The starting design is a 92-residue helical minibinder that sits against a mostly helical surface of its target, a HAT C-terminal dimerisation domain-containing protein from Burkholderiaceae. All structures and binding outcomes described here are computational estimates, and none has been measured.

Target sequence: MSPEEEFANSFYYFVKALKILAADADSQCDLMGNYNVAWELKDDVSAGLCMLTLPSGELTKQQQDGIVGIVTALDEIPDSVLEGGTTAAVNKRAMHHPCWIPLRTRAAELLTLLSSATSRNEAFFSSMAHSYQTKLNKENLPPDRR

Starting design: DIRKKLFELFSELTKEELKELLKIHQKLKKLDFEDVKEFLEEVIKKYKSGEGKIPVSEAFLEVLELMSDYMNKGEGRVIFIFRAMLEFFKKN

Predicted complex (target, then binder):
């Protein structure tokens, strides 16, 4: 996988995490499951900093600064919210904490800022996946084929 | 990096294997963290012994083994990564 392909893969995950951050509390719990939703959502969005170490000719400085900004804003989540358990009831309580309200707004604004980059990345990542699958599935053979 | 590894493994899966992983995911969603570990070990054993619902490739088993390894380390974020790849390759 090339550095450009690694960026496209990472950006796909980042945008999915960002969409969950922008969602309401009940949707966040449903989409993330029964693990520590607050902790894992923060961790998944924070991966945006590692993503920015990859070569990306497609992100503007403003877009990069927006990504750094949302990750920095996650530091405002209280430890008590992040220390939630792994049950549905605990996760619902954690994600209904008011600290998430400005974060949801900021996530939605960042998604808008990233919309053209997201569209370009979806096209590239879909073509990349199709190329990998076409190479493996070219002959339409049983799944136990090497 | 686990994201890169799972992309490569998912690229090798058949549509039937992807459908089976979707069913496994739906069961995973309903389980507490410790039950997910036990469930994954049972599913891996079943498919390795040839007692699974469909014949599966080494890539299918490697996906489940990676998930189990990360869950045993306490890294539940592997479930998010797994779901994201499953949704992507089902769409494409």
């Amino acid at each position: 996988m090339s550095p450009e392909e690694e960026f496209a893969n990472s950006f796909y995950y980042f945008v999915k995490a960002l969409k969950i951050l922008a969602a309401d509390a009940d949707s966040q719990c449903d989409l993330m499951g029964n693990y520590n939703v607050a902790w894992e959502l923060k961790d998944d969005v924070s991966a945006g900093l590692c993503m920015l170490t990859l070569p990306s000719g497609e992100l503007t400085k403003q877009q990069q600064d927006g990504i750094v900004g949302i990750v920095t804003a996650l530091d405002e989540i209280p430890d008590s919210v992040l220390e939630g358990g792994t049950t549905a009831a605990v996760n619902k309580r954690a994600m209904h904490h008011p600290c998430w309200i400005p974060l949801r707004t900021r996530a939605a604004e960042l998604l808008t800022l990233l919309s053209s980059a997201t569209s370009r990345n979806e096209a590239f990542f879909s073509s990349m996946a199709h190329s990998y699958q076409t190479k493996l599935n070219k002959e339409n053979l049983p799944p136990d084929r090497r | 990096d686990i994201r890169k590894k799972l992309f490569e493994l998912f690229s090798e899966l058949t549509k039937e294997e992807l459908k089976e992983l979707l069913k496994i995911h739906q069961k995973l969603k309903k389980l507490d963290f410790e039950d997910v570990k036990e469930f994954l070990e049972e599913v891996i054993k079943k498919y390795k012994s040839g007692e699974g619902k469909i014949p599966v490739s080494e890539a299918f088993l490697e996906v489940l083994e990676l998930m189990s390894d990360y869950m045993n380390k306490g890294e539940g974020r592997v479930i998010f990564i797994f779901r994201a790849m499953l949704e992507f390759f089902k769409k494409n």

Binder helix 5 supplies most of the interface, with F80, M85 and F88 making nonpolar contacts, and R77 and E87 forming salt bridges to target D43 and K16. Helix 1 lays F7 against the target helix bearing F125 and Y132, while binder K29 and F33 meet a target loop at N34 and Y35. Each design derives from the best one so far, called the parent.

Combining F7D, E87Q and F88I in the binding region is predicted to strongly disfavor binding. In the parent, F7 and F88 both lie against target F125 and A129, and E87 pairs with target K16. The design cannot be placed reliably, plausibly because it gives up two aromatic rings and a charge pair together.

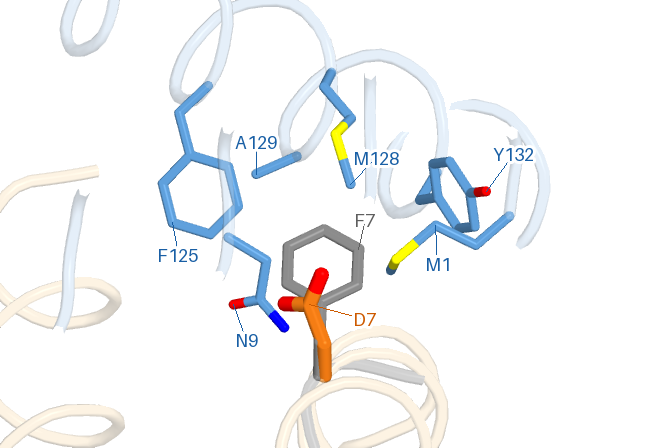
F7D overlaid on the parent's pose near target M1, F125 and Y132, with the old side chain gray, the new one orange and target residues blue. Throughout, dashed lines are the polar contacts of just the one model drawn; the description keeps to bonds found in a majority of the models.

For this binder, R3D, F7Y and F80L together are expected to hinder binding severely. Parent R3 contacts target N9 and Y13, F7 occupies a largely nonpolar patch, and F80 covers target K16, A17, I20 and D44. A reversed charge, an added hydroxyl or a smaller side chain could each explain why no dependable pose emerges.

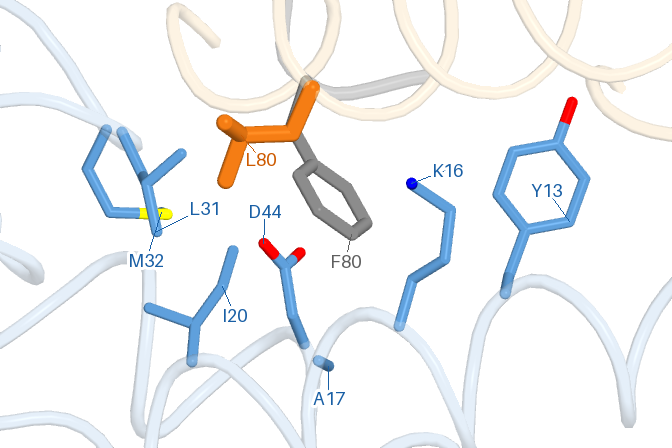
F80L overlaid on the parent's pose among target K16, A17, I20 and D44.

Per the model, R3L with K29Y probably lowers affinity sharply. Parent R3 and K29 hydrogen bond through their backbones to target N9 and N34, and R3 also leans on target Y13. Backbone bonds could survive a substitution, so these contacts do not fully explain why the design's placement becomes uncertain.

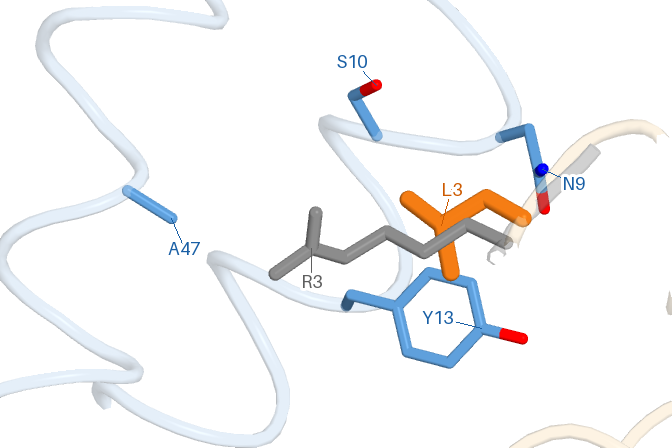
R3L overlaid on the parent's pose beside target N9, S10 and Y13.

Relative to the parent, F7N with E12Q is predicted to be highly detrimental to binding. Both lie in helix 1, where E12 touches target L136 and F7 nestles among target M1, F125, M128, A129 and Y132. No convincing complex forms. A small amide seems a poor match for the F7 site, although E12Q may contribute.

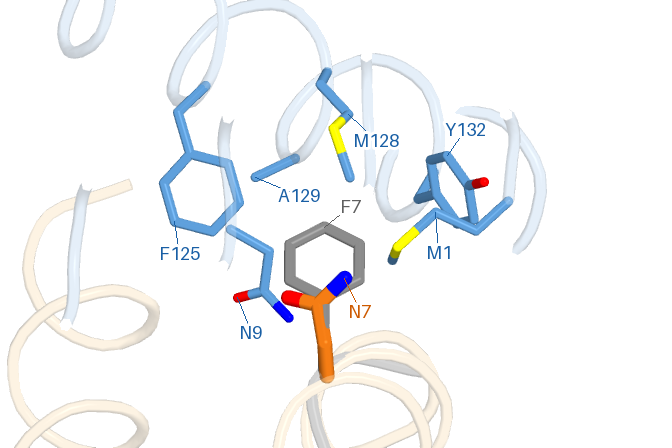
F7N overlaid on the parent's pose among target M1, F125, M128 and Y132.

Introducing E12A, D32E and E34V is computed to favor binding. Binder loop residue D32 only grazes target T86, whereas E32 hydrogen bonds to the backbone of target A88, perhaps through its longer reach. Neighboring F33 gains a backbone hydrogen bond with target N34 and packing against T86. Binder A12 largely lets go of target L136, and position 34 makes no steady contact before or after. The three effects cannot be separated, and all three mutations pass into the new parent.

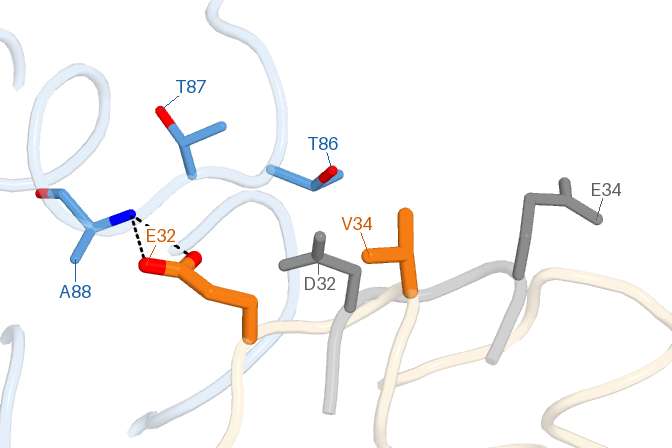
D32E and E34V, shown with target T86, T87 and A88.

In this binder, K29R, E32K and V36A are predicted to hinder binding greatly. Parent K29 and V36 only brush the target around N34, while E32 bonds to the backbone of target A88. Lysine cannot accept a side-chain hydrogen bond as glutamate does, which may be one reason the pose is unresolved.

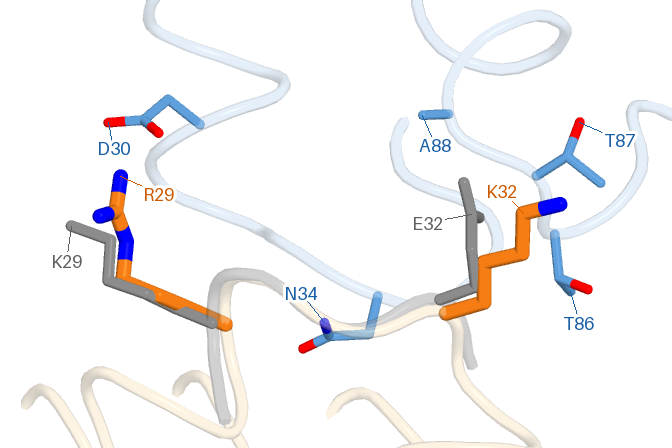
E32K and K29R overlaid on the parent's pose near target D30, N34 and A88.

According to the model, N92Q probably boosts affinity. The binder's terminal residue exchanges a hydrogen bond to target S126 for packing against it, and binder F88 loses its contact with that serine. These changes do not readily explain the gain. N92Q is carried forward.

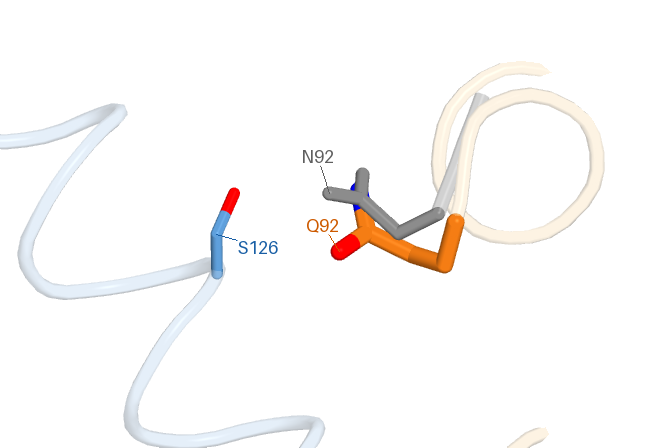
N92Q beside target S126.

Compared with the parent, R83Q with M85F is expected to be very detrimental to binding. R83 lies against target L31 and hydrogen bonds to its backbone, but the shorter Q83 hardly reaches it. M85 fits among target Y12, Y13 and F125, whereas F85 merely skims target N9, suggesting that a rigid ring fits less well than a flexible chain. Binder F33 also loses its packing against target N34.

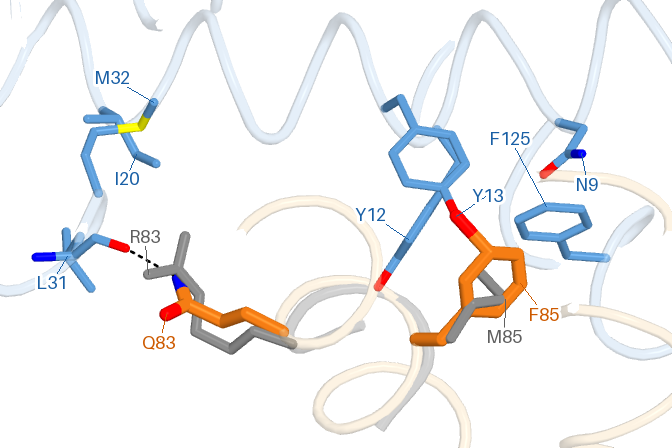
M85F and R83Q with target N9, Y12, Y13, L31 and F125.

Placing R77H and I81V in helix 5 is predicted to strongly disfavor binding. Parent R77 forms a salt bridge with target D43 and a backbone hydrogen bond to E40, and I81 rests on target Y13. The modelled arrangement is unreliable, possibly because histidine is mostly uncharged and valine offers less packing surface.

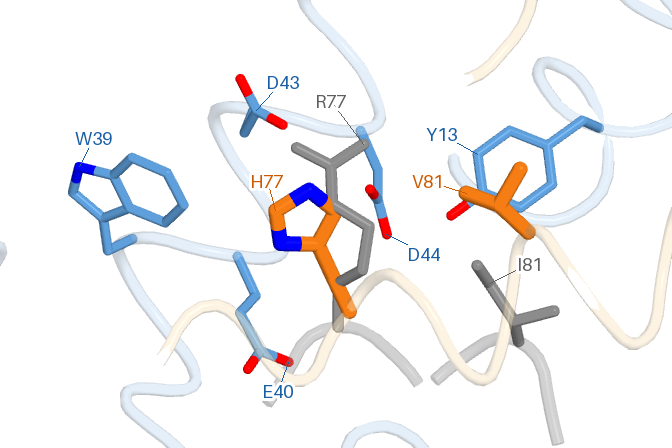
R77H and I81V with target Y13, E40, D43 and D44.

For this binder, L28H, K29H and F88S are computed to hinder binding severely. In helix 2, the L28 backbone bonds to target N34 and K29 lightly touches target D30 and N34. Serine presumably cannot replace the packing of F88 against target Y12, F125 and A129, but any of the three could account for the lack of a settled pose.

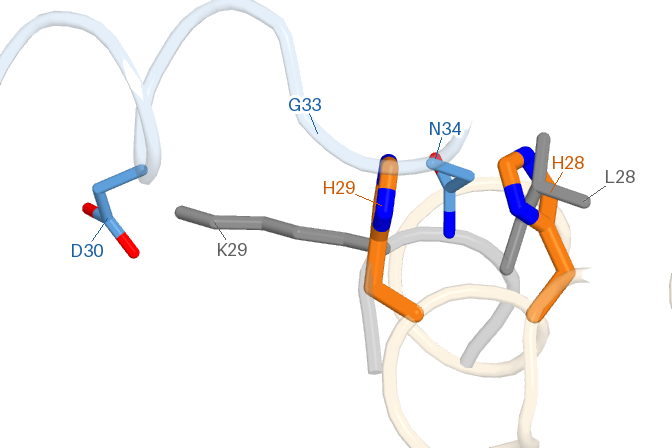
K29H and L28H overlaid on the parent's pose near target D30, G33 and N34.

Per the model, F80W with F88K probably lowers affinity greatly. Parent F80 sits by target A17 and I20, and F88 by target Y12 and F125. Tryptophan may crowd the first site while lysine brings charge into the second, and the design has no trustworthy placement.

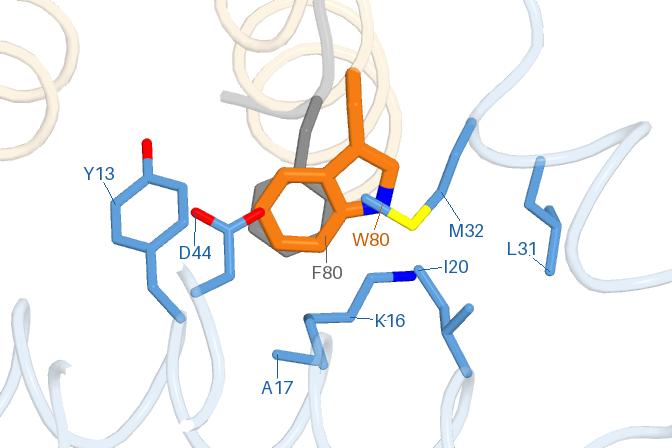
F80W among target Y13, K16, A17, I20 and D44.

Relative to the parent, G76E, R77H and I81K are predicted to be highly detrimental to binding. G76 lies close to target Y35 and E40, R77 pairs with target D43, and I81 contacts target Y13. The binding mode becomes uncertain. Adding an acid and removing arginine beside an acidic surface may cause repulsion, and lysine may pack less well than isoleucine.

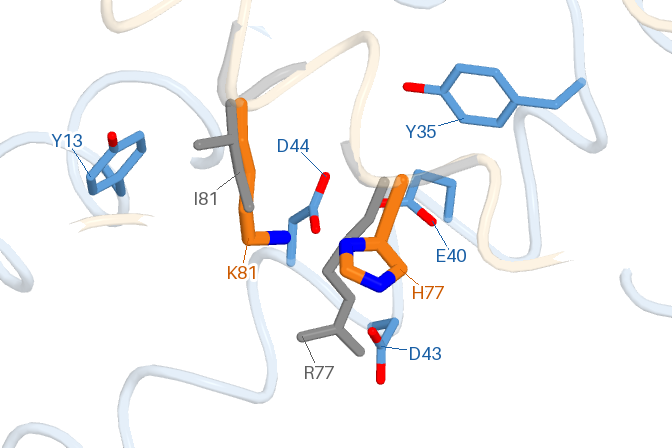
R77H and I81K overlaid on the parent's pose near target Y13, E40 and D43.

R77L alone is expected to strongly disfavor binding. Leucine cannot form the parent's salt bridge to target D43, and no reliable complex is obtained. This isolates position 77 and suggests that the acidic patch of target E40, D43 and D44 prefers a positive partner.

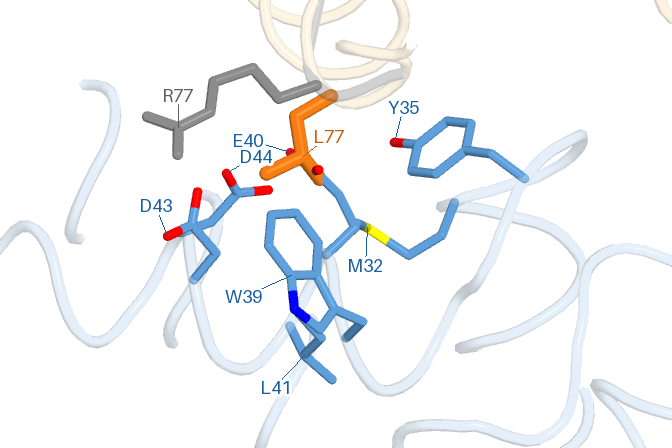
R77L overlaid on the parent's pose near target E40, D43 and D44.

For this binder, S11A with I81Y is predicted to help binding greatly. S11 makes only glancing contact with target Y132, Q133 and L136, whereas the nonpolar A11 settles against Y132. Y81 keeps the contact of I81 with target Y13, perhaps offering a broader aromatic face, and binder F89 gains packing against target Q133. Either mutation could drive the improvement, and both enter the new parent.

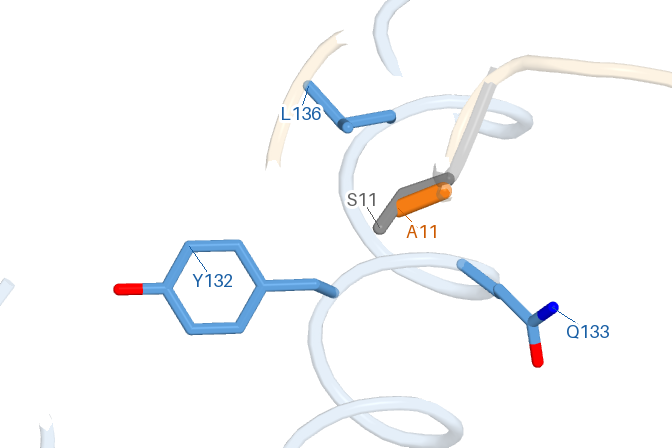
S11A beside target Y132, Q133 and L136.

In the model, A11Y probably lowers affinity. A11 contacts only target Y132, while Y11 also reaches Q133 and L136, but binder F89 loses its hold on Q133. The larger ring may compete with F89 for that surface, so a wider reach need not mean a better fit. The parent keeps A11.

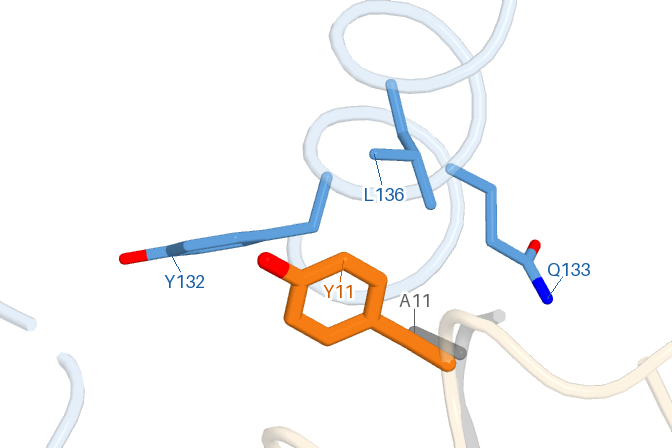
A11Y beside target Y132, Q133 and L136.

Compared with the parent, R77Y is predicted to be highly detrimental to binding. In this parent, R77 shows only its backbone hydrogen bond to target E40, yet the tyrosine design cannot be positioned with confidence. As with leucine and histidine, losing positive charge near the acidic patch is a plausible cause, even without a steady salt bridge.

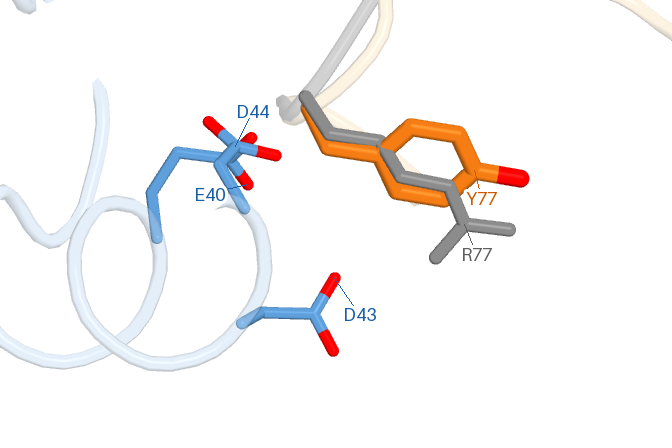
R77Y overlaid on the parent's pose near target E40, D43 and D44.

The best design overall carries S11A, E12A, D32E, E34V, I81Y and N92Q. Its interface is modelled with confidence, and it is predicted to bind far better than the starting design.

Final design: DIRKKLFELFAALTKEELKELLKIHQKLKKLEFVDVKEFLEEVIKKYKSGEGKIPVSEAFLEVLELMSDYMNKGEGRVIFYFRAMLEFFKKQ

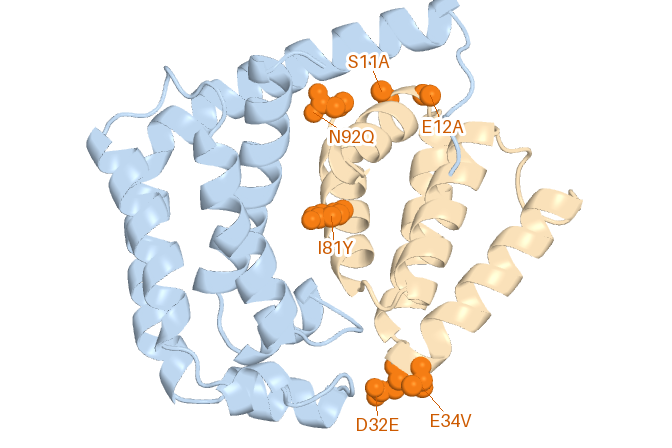
The whole final complex, with the target pale blue, the binder pale orange and side chains that differ from the start as orange spheres.

Against this target, the predictions favor a nonpolar core flanked by matched polar contacts. The core uses phenylalanine at binder positions 7 and 88 against target F125 and A129, phenylalanine at 80 against target A17 and I20, and flexible methionine at 85 among target Y12, Y13 and F125. Support for these choices comes only from combined mutations. The clearest single preference is for arginine at binder position 77, facing the acidic patch. The best design also pairs binder K4, K29 and E87 with target E6, D30 and K16, respectively, and bonds binder R83 and E32 to the target backbone.

At the margins, the predictions favor a small alanine at binder position 11 together with tyrosine at 81, and glutamine at 92. They argue against an uncharged residue at 77, a bulky ring at 11, and combinations that shrink the core phenylalanines or replace them with polar or charged side chains.